Redesigning a nanobody against a Streptomyces IS200-like protein

The target was a transposase IS200-like domain-containing protein from Streptomyces, possibly a single domain of it: MHVHLVFVTKYRRGVFNDEMLTRCEEITRKVCEDFEAELKEFNGERDHVHLLVHYPPKVAVSKLVNSLKGVSARRIRQEFTGRTNRAITHGHL

The starting binder was this nanobody, with residues numbered sequentially along the chain: DVQLVESGGGLVHPGGSLRLSCAASGRTDDVRSMGWFRQAPGKDREFVAAIGWSGDRTYYADSVQGRFTISRDNDKNSVYLQMNSLKPEDTAVYYCAASELKKADSDRSWYDYWGRGTQVTVSS

Structure prediction before any mutation:
């Protein structure tokens, strides 16, 4: 089964540089694998990301979506705190 | 939040054994895979062992394979490291780590929660 996901940030200036987008894709792929799902497409912009995910019927889509958003936001903040303190001042990513 | 508390460290002679324990408390629903890392003075924290949420899959650093055994008790939200045939090179602070992800990994970057560590010293 396939789902298209768009995660939009509240920040009006760019939140992700190329390094952060690359890491976001890695994190997203890892979360998908943990659910036995597959990240088919990842397209990143400064203020949003588009995902195409293939997932098995046994997966609760709401849990997959919540994990993708929550794990990605938390890890990006943790890994880039010393580098991008300005990017985390708004408390959403 | 999640708190991880290690115990069981100490001083032991070469060839001896120790058993480390780590208990998770707080939001334990977020604690799935768990592992052990260690850091010797002047060195980077390195992977020791990890265990997945189901307990069926375990991973070991090459330097400890066959000597250390990781196990877990999900009812107690705890992970254990049985360390046998200890060597002076095993001297380090041992850190418990936990992840929201079910699959264990040797890369420290996938672990969300960390304990304060317990000292293990192997010395004559």

All structures and outcomes here were computed, and none has been tested in an experiment.

The first round made the replacement W110→Y in the binder's CDR3 loop, and against the starting design the prediction was weaker binding. The tryptophan had rested against target residues R23, I27, K30 and R75, with its backbone hydrogen-bonded to R75. With tyrosine, the binder could not be placed reliably. Arginine and lysine have long, partly greasy side chains that suit a broad aromatic face, and the smaller ring may have covered too little of them. The starting design remained the incumbent, the best so far.

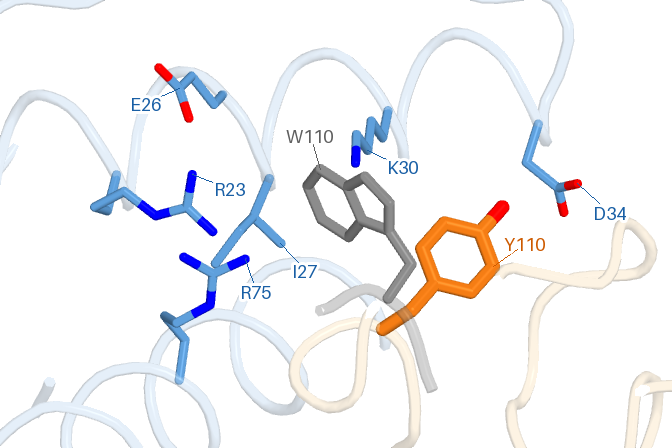
W110→Y near target residues R23, I27, K30 and R75, with the old side chain in gray, the new one in orange and the target's residues in blue. The close-ups each come from a single predicted structure, whose polar contacts are dashed; some don't hold up in repeat predictions, and the text doesn't count them.

Next came D105→G, also in CDR3, which was expected to bind far worse than the incumbent. The aspartate had formed a salt bridge with the target's K30, and without it the position of the binder became uncertain. Glycine removes the negative charge and gives the backbone more freedom, so the loop may have lost both an anchor and some of its shape. D105 stayed.

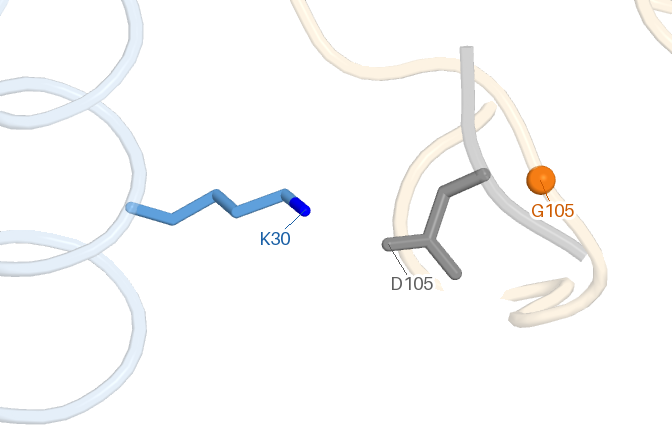
D105→G beside target residue K30, with the variant overlaid on the earlier pose.

For the K102→N variant, the predicted strength of binding fell. This CDR3 lysine had lain against the target's D34 and hydrogen-bonded to it through the backbone. Asparagine has the same backbone atoms to offer, yet the variant had no dependable binding arrangement. That suggested the side chain mattered too, perhaps for its length or for its positive charge beside an acidic residue. The lysine was retained.

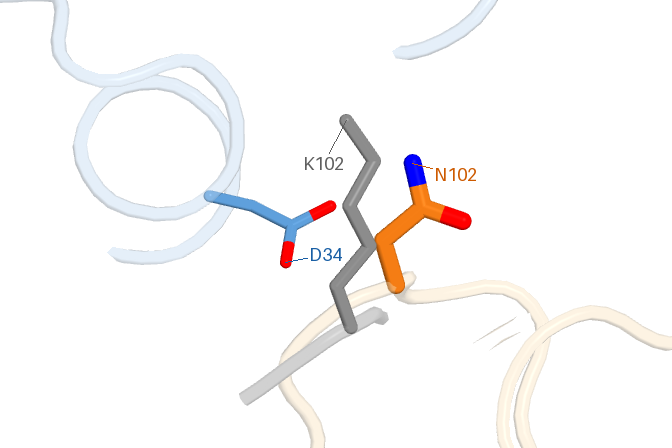
K102→N beside target residue D34.

Round four combined L101→G and S109→G in CDR3, and the modelled binding was much weaker than the incumbent's. The leucine had nestled against target residues K30, V31 and D34, while the serine had hydrogen-bonded to R23 and, through its backbone, to R75. The variant did not settle convincingly on the target. Losing hydrophobic contact, losing a hydroxyl group and loosening the loop could all have contributed, so neither replacement could be blamed alone. Both were discarded.

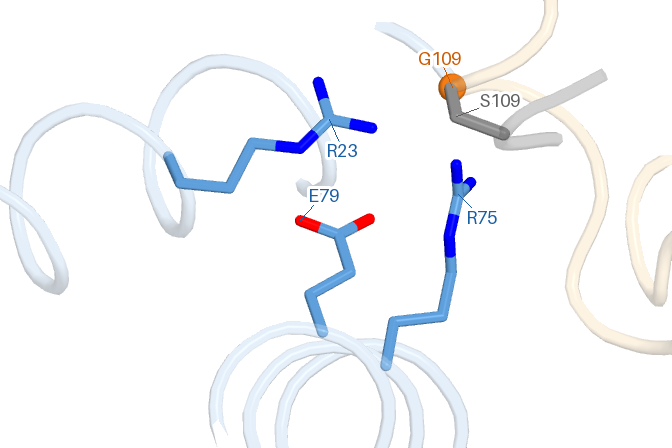
S109→G with target residues R23, R75 and E79.

Relative to the incumbent, D30→W in the binder's CDR1 was predicted to bind better. The aspartate had made no consistent contact with the target, whereas the tryptophan lay against the target's R74. The binder's E100, already salt-bridged to that arginine, now pressed against it too, although W110 gave up its contact with R23 and its backbone hydrogen bond to R75. An indole ring is a good partner for arginine's flat, positively charged end, and bringing CDR1 into the interface this way probably outweighed the losses. The W30 design became the incumbent.

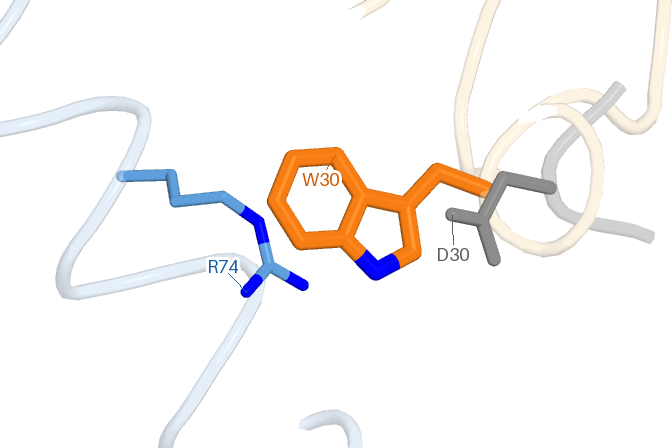
D30→W beside target residue R74.

Round six tried D105→G on this new background, and the predicted strength of binding dropped sharply. The salt bridge to the target's K30 was again removed, and again no trustworthy placement emerged. The added contact from CDR1 apparently could not substitute for what this aspartate did, and D105 was kept.

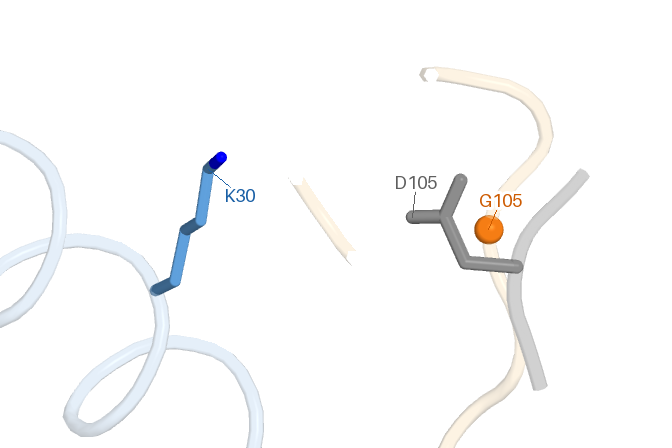
D105→G with target residue K30.

L101→N and D112→E were then made together in CDR3, and the computed binding was far weaker than the incumbent's. L101 had sat against the target's K30, V31 and D34, and D112 had formed a salt bridge with R75. The variant's position was too uncertain to read new contacts from. Asparagine put a polar amide where a hydrocarbon had met valine, and glutamate kept the charge on a longer arm. Either might have spoiled the fit, and neither was adopted.

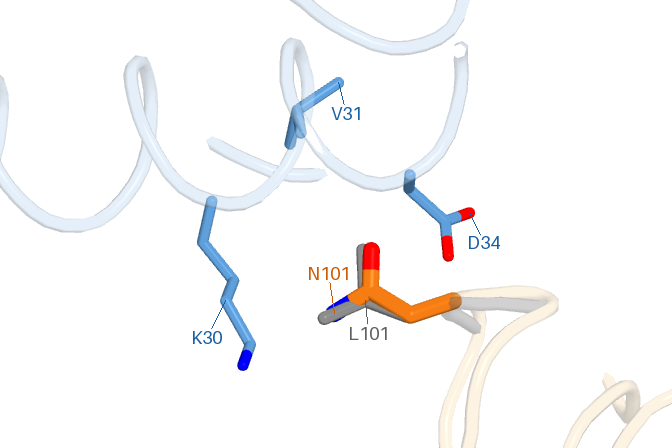
L101→N among target residues K30, V31 and D34, with the variant overlaid on the earlier pose.

Compared with the incumbent, S109→Q was expected to bind better. By this stage the serine's steady contact was a backbone hydrogen bond to the target's R75, and its original bond to R23 had lapsed. Glutamine kept the backbone interaction and restored a hydrogen bond to R23. Its longer side chain, ending in an amide that can accept a bond from arginine, plausibly spanned a gap that serine no longer could. Q109 joined W30 in the incumbent.

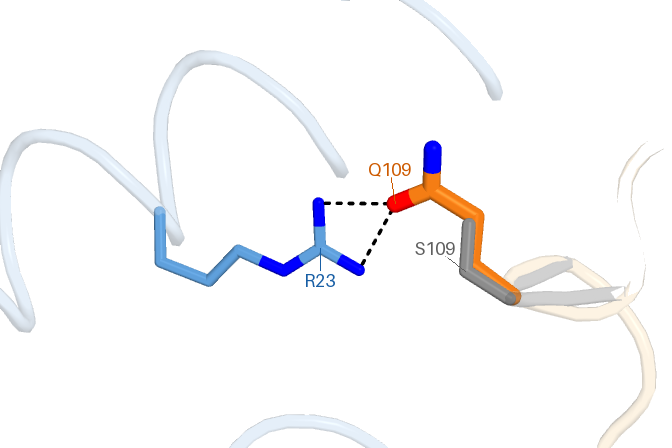
S109→Q beside target residue R23.

For the variant carrying L101→Y and K102→R, the modelled strength of binding shrank greatly. Tyrosine kept leucine's contacts with the target's K30, V31 and D34 and also reached V71 and R75. Arginine preserved lysine's interactions with D34 and extended to F35. Further along the loop, W110 picked up the target's R23 and E26 but stopped leaning on R75. These contacts did not explain so large a decline, a useful reminder that touching more of a target need not mean fitting it better. The incumbent stood.

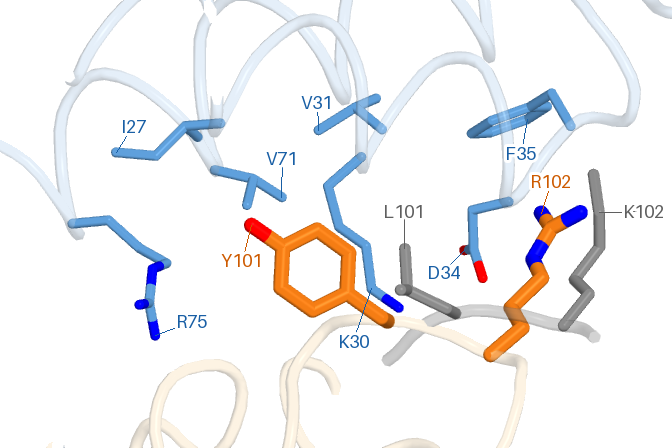
L101→Y and K102→R with target residues including K30, V31, D34, F35, V71 and R75.

Round ten paired Y111→S with D112→W in CDR3, and the prediction against the incumbent was much weaker binding. Y111 had only grazed the target's R75, while D112 had been salt-bridged to it. The variant could not be positioned with any certainty. Tryptophan replaced a small charged partner with a bulky ring, and the tyrosine may have been supporting the loop despite its faint target contact. The two effects could not be separated, and the pair was set aside.

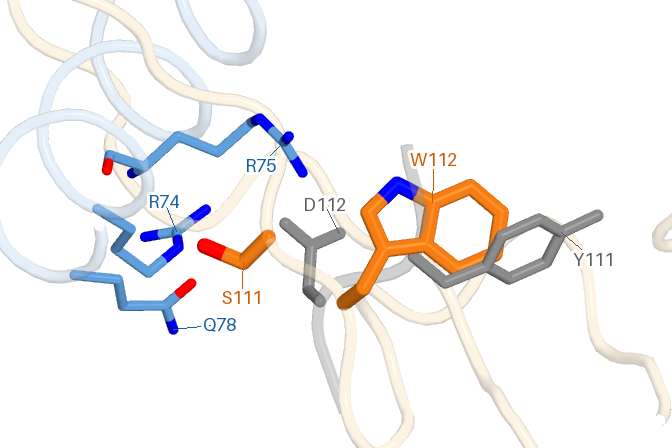
Y111→S and D112→W near target residues R74, R75 and Q78, with the variant overlaid on the earlier pose.

Relative to the incumbent, L101→F together with K102→G was predicted to bind far worse. The original residues had covered the target's K30, V31 and D34, with K102 also bonding to D34 through its backbone, and the variant found no reliable seat. Phenylalanine is hydrophobic like leucine but larger and flatter, while glycine leaves no side chain to rest on D34. Since replacing K102 alone had already been unfavorable, this round could not establish whether phenylalanine itself was tolerated. Neither change was kept.

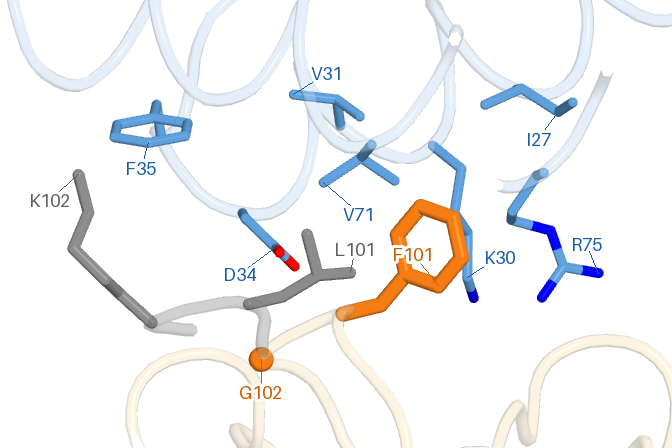
L101→F and K102→G with target residues including K30, V31, D34 and F35.

With Y113→L, at the end of CDR3, the computed strength of binding declined. The tyrosine had only brushed the target's R74 and Q78, and leucine made no lasting contact. More tellingly, the binder's W30 and E100 both stopped nestling against R74. The tyrosine ring may therefore have helped hold the arginine or the nearby binder side chains in place, doing more than its light contact implied. Y113 stayed.

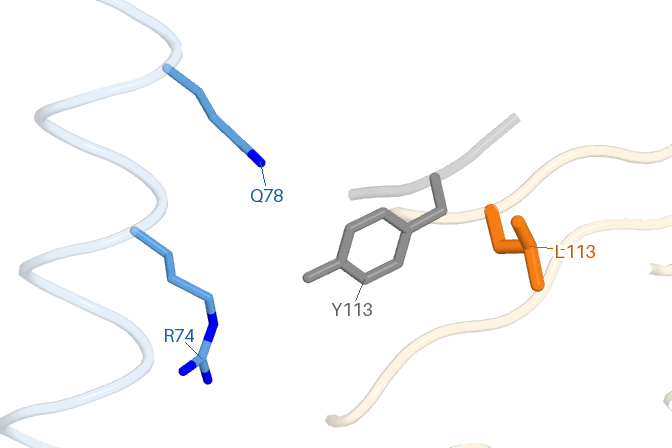
Y113→L near target residues R74 and Q78.

The next round combined L101→I and Y113→D, and predicted binding was far weaker than for the incumbent. Isoleucine still touched the target's K30 but lost V31 and D34, and the aspartate made no regular contact where tyrosine had skimmed R74 and Q78. The binder shifted on the target. Its K103 gained a backbone hydrogen bond to K30, but K102 and K103 no longer rested against D34, and the D105 salt bridge broke. Isoleucine's branching close to the backbone or the missing tyrosine ring could have caused the shift. Both replacements were dropped.

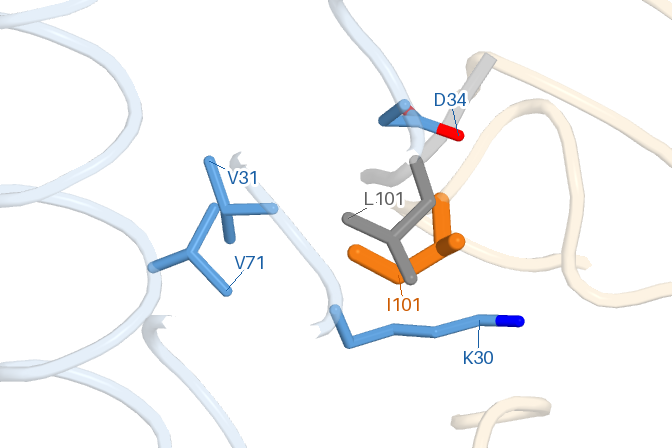
L101→I with target residues K30, V31, D34 and V71.

Compared with the incumbent, the CDR3 pair E100→D and D112→N was expected to bind better. E100 had lain against the target's V71 and R74 and formed a salt bridge with R74. The shorter aspartate stayed against V71 and made salt bridges with both R74 and R75. N112 traded the old salt bridge with R75 for hydrogen bonds to R75 and Q78, and also rested against R75.

The surrounding binder residues adjusted. S99 gained a hydrogen bond to R75, L101 reached that arginine, and W110 regained R23, while Q109's backbone bond and W110's side-chain contact with R75 were lost. In effect, the job of pairing with R75's charge passed from position 112 to position 100. Both replacements entered the incumbent, with the credit belonging to the pair.

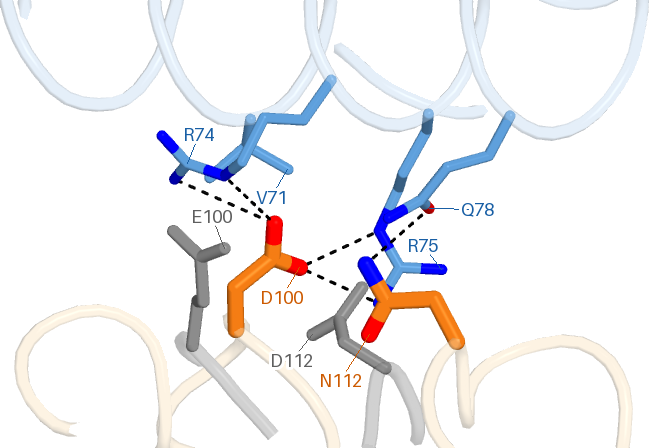
E100→D and D112→N among target residues V71, R74, R75 and Q78.

For the N112→D variant, which restored the original residue while keeping D100, the predicted strength of binding fell steeply. Asparagine had been hydrogen-bonded to the target's R75 and Q78, but with aspartate the binder's placement became doubtful. Aspartate had been acceptable here alongside E100, so context mattered. With D100 already engaging R75, another carboxylate may have competed for the arginine and repelled its neighbor, and it could not donate a hydrogen bond as the amide could. N112 was retained.

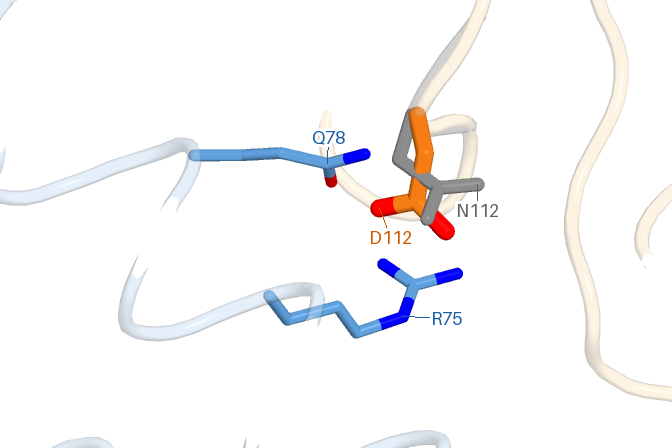
N112→D near target residues R75 and Q78, with the variant overlaid on the earlier pose.

Round sixteen made the CDR3 replacement K103→T, and its predicted binding was about equivalent to the incumbent's. The lysine had rested against the target's E33 and D34, hydrogen-bonding to the backbone of E33 and, through its own backbone, to D34. Threonine lost E33 but kept the D34 contacts, adding a side-chain hydrogen bond to D34 and a backbone bond to the target's K30. The exchange appeared roughly even, suggesting that a positive charge was not essential here. The incumbent kept K103.

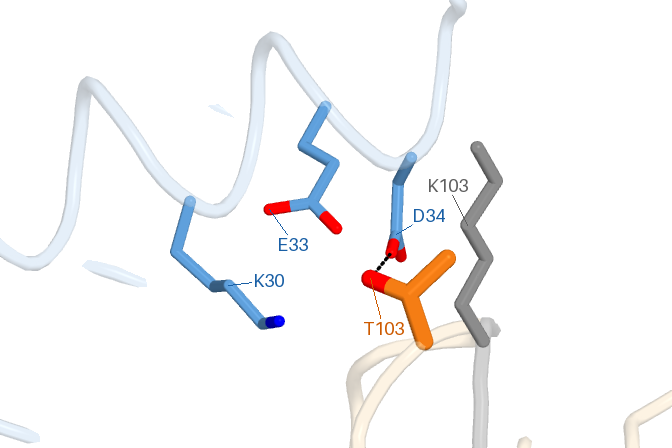
K103→T with target residues K30, E33 and D34.

The best design overall carried D30→W, E100→D, S109→Q and D112→N. It was predicted to bind far better than the starting nanobody, with a confidently modelled interface.

Its sequence was: DVQLVESGGGLVHPGGSLRLSCAASGRTDWVRSMGWFRQAPGKDREFVAAIGWSGDRTYYADSVQGRFTISRDNDKNSVYLQMNSLKPEDTAVYYCAASDLKKADSDRQWYNYWGRGTQVTVSS

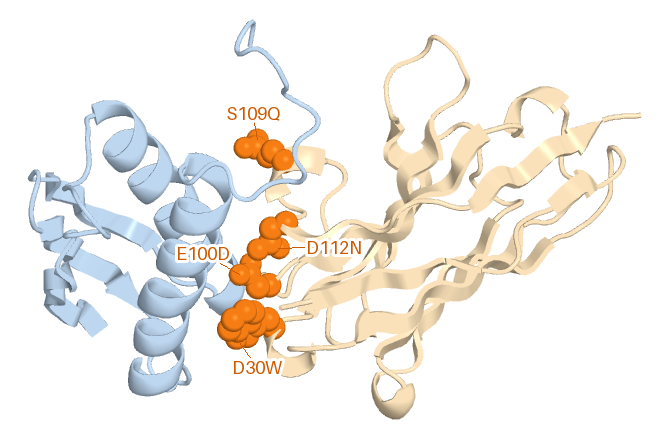
The whole final complex, with the target in pale blue, the binder in pale orange and the side chains that differ from the start as orange spheres.

Taken together, the predictions favored a binder that met this helical, highly charged surface mainly through CDR3. Around the target's R74, R75 and Q78, they favored tryptophan at binder position 30, a short acid at 100 paired with a neutral amide at 112, and tyrosine at 113, which hydrogen-bonded to Q78 in the final design. Along the target's R23 to D34 stretch, they favored an acid at binder position 105 for K30, a long polar side chain at 109 for R23, and a broad tryptophan ring at 110. Lysine suited position 102 beside the target's D34, while 103 accepted lysine or threonine. Leucine at 101 against the target's V31 was never bettered, although its alternatives were only tried alongside other changes.

The predictions argued against glycine at 105, a smaller ring at 110, a short neutral side chain at 102, removal of the ring at 113, and aspartates at both 100 and 112. The target's arginines seemed best served by one well-placed acid, with aromatic and neutral polar side chains around it.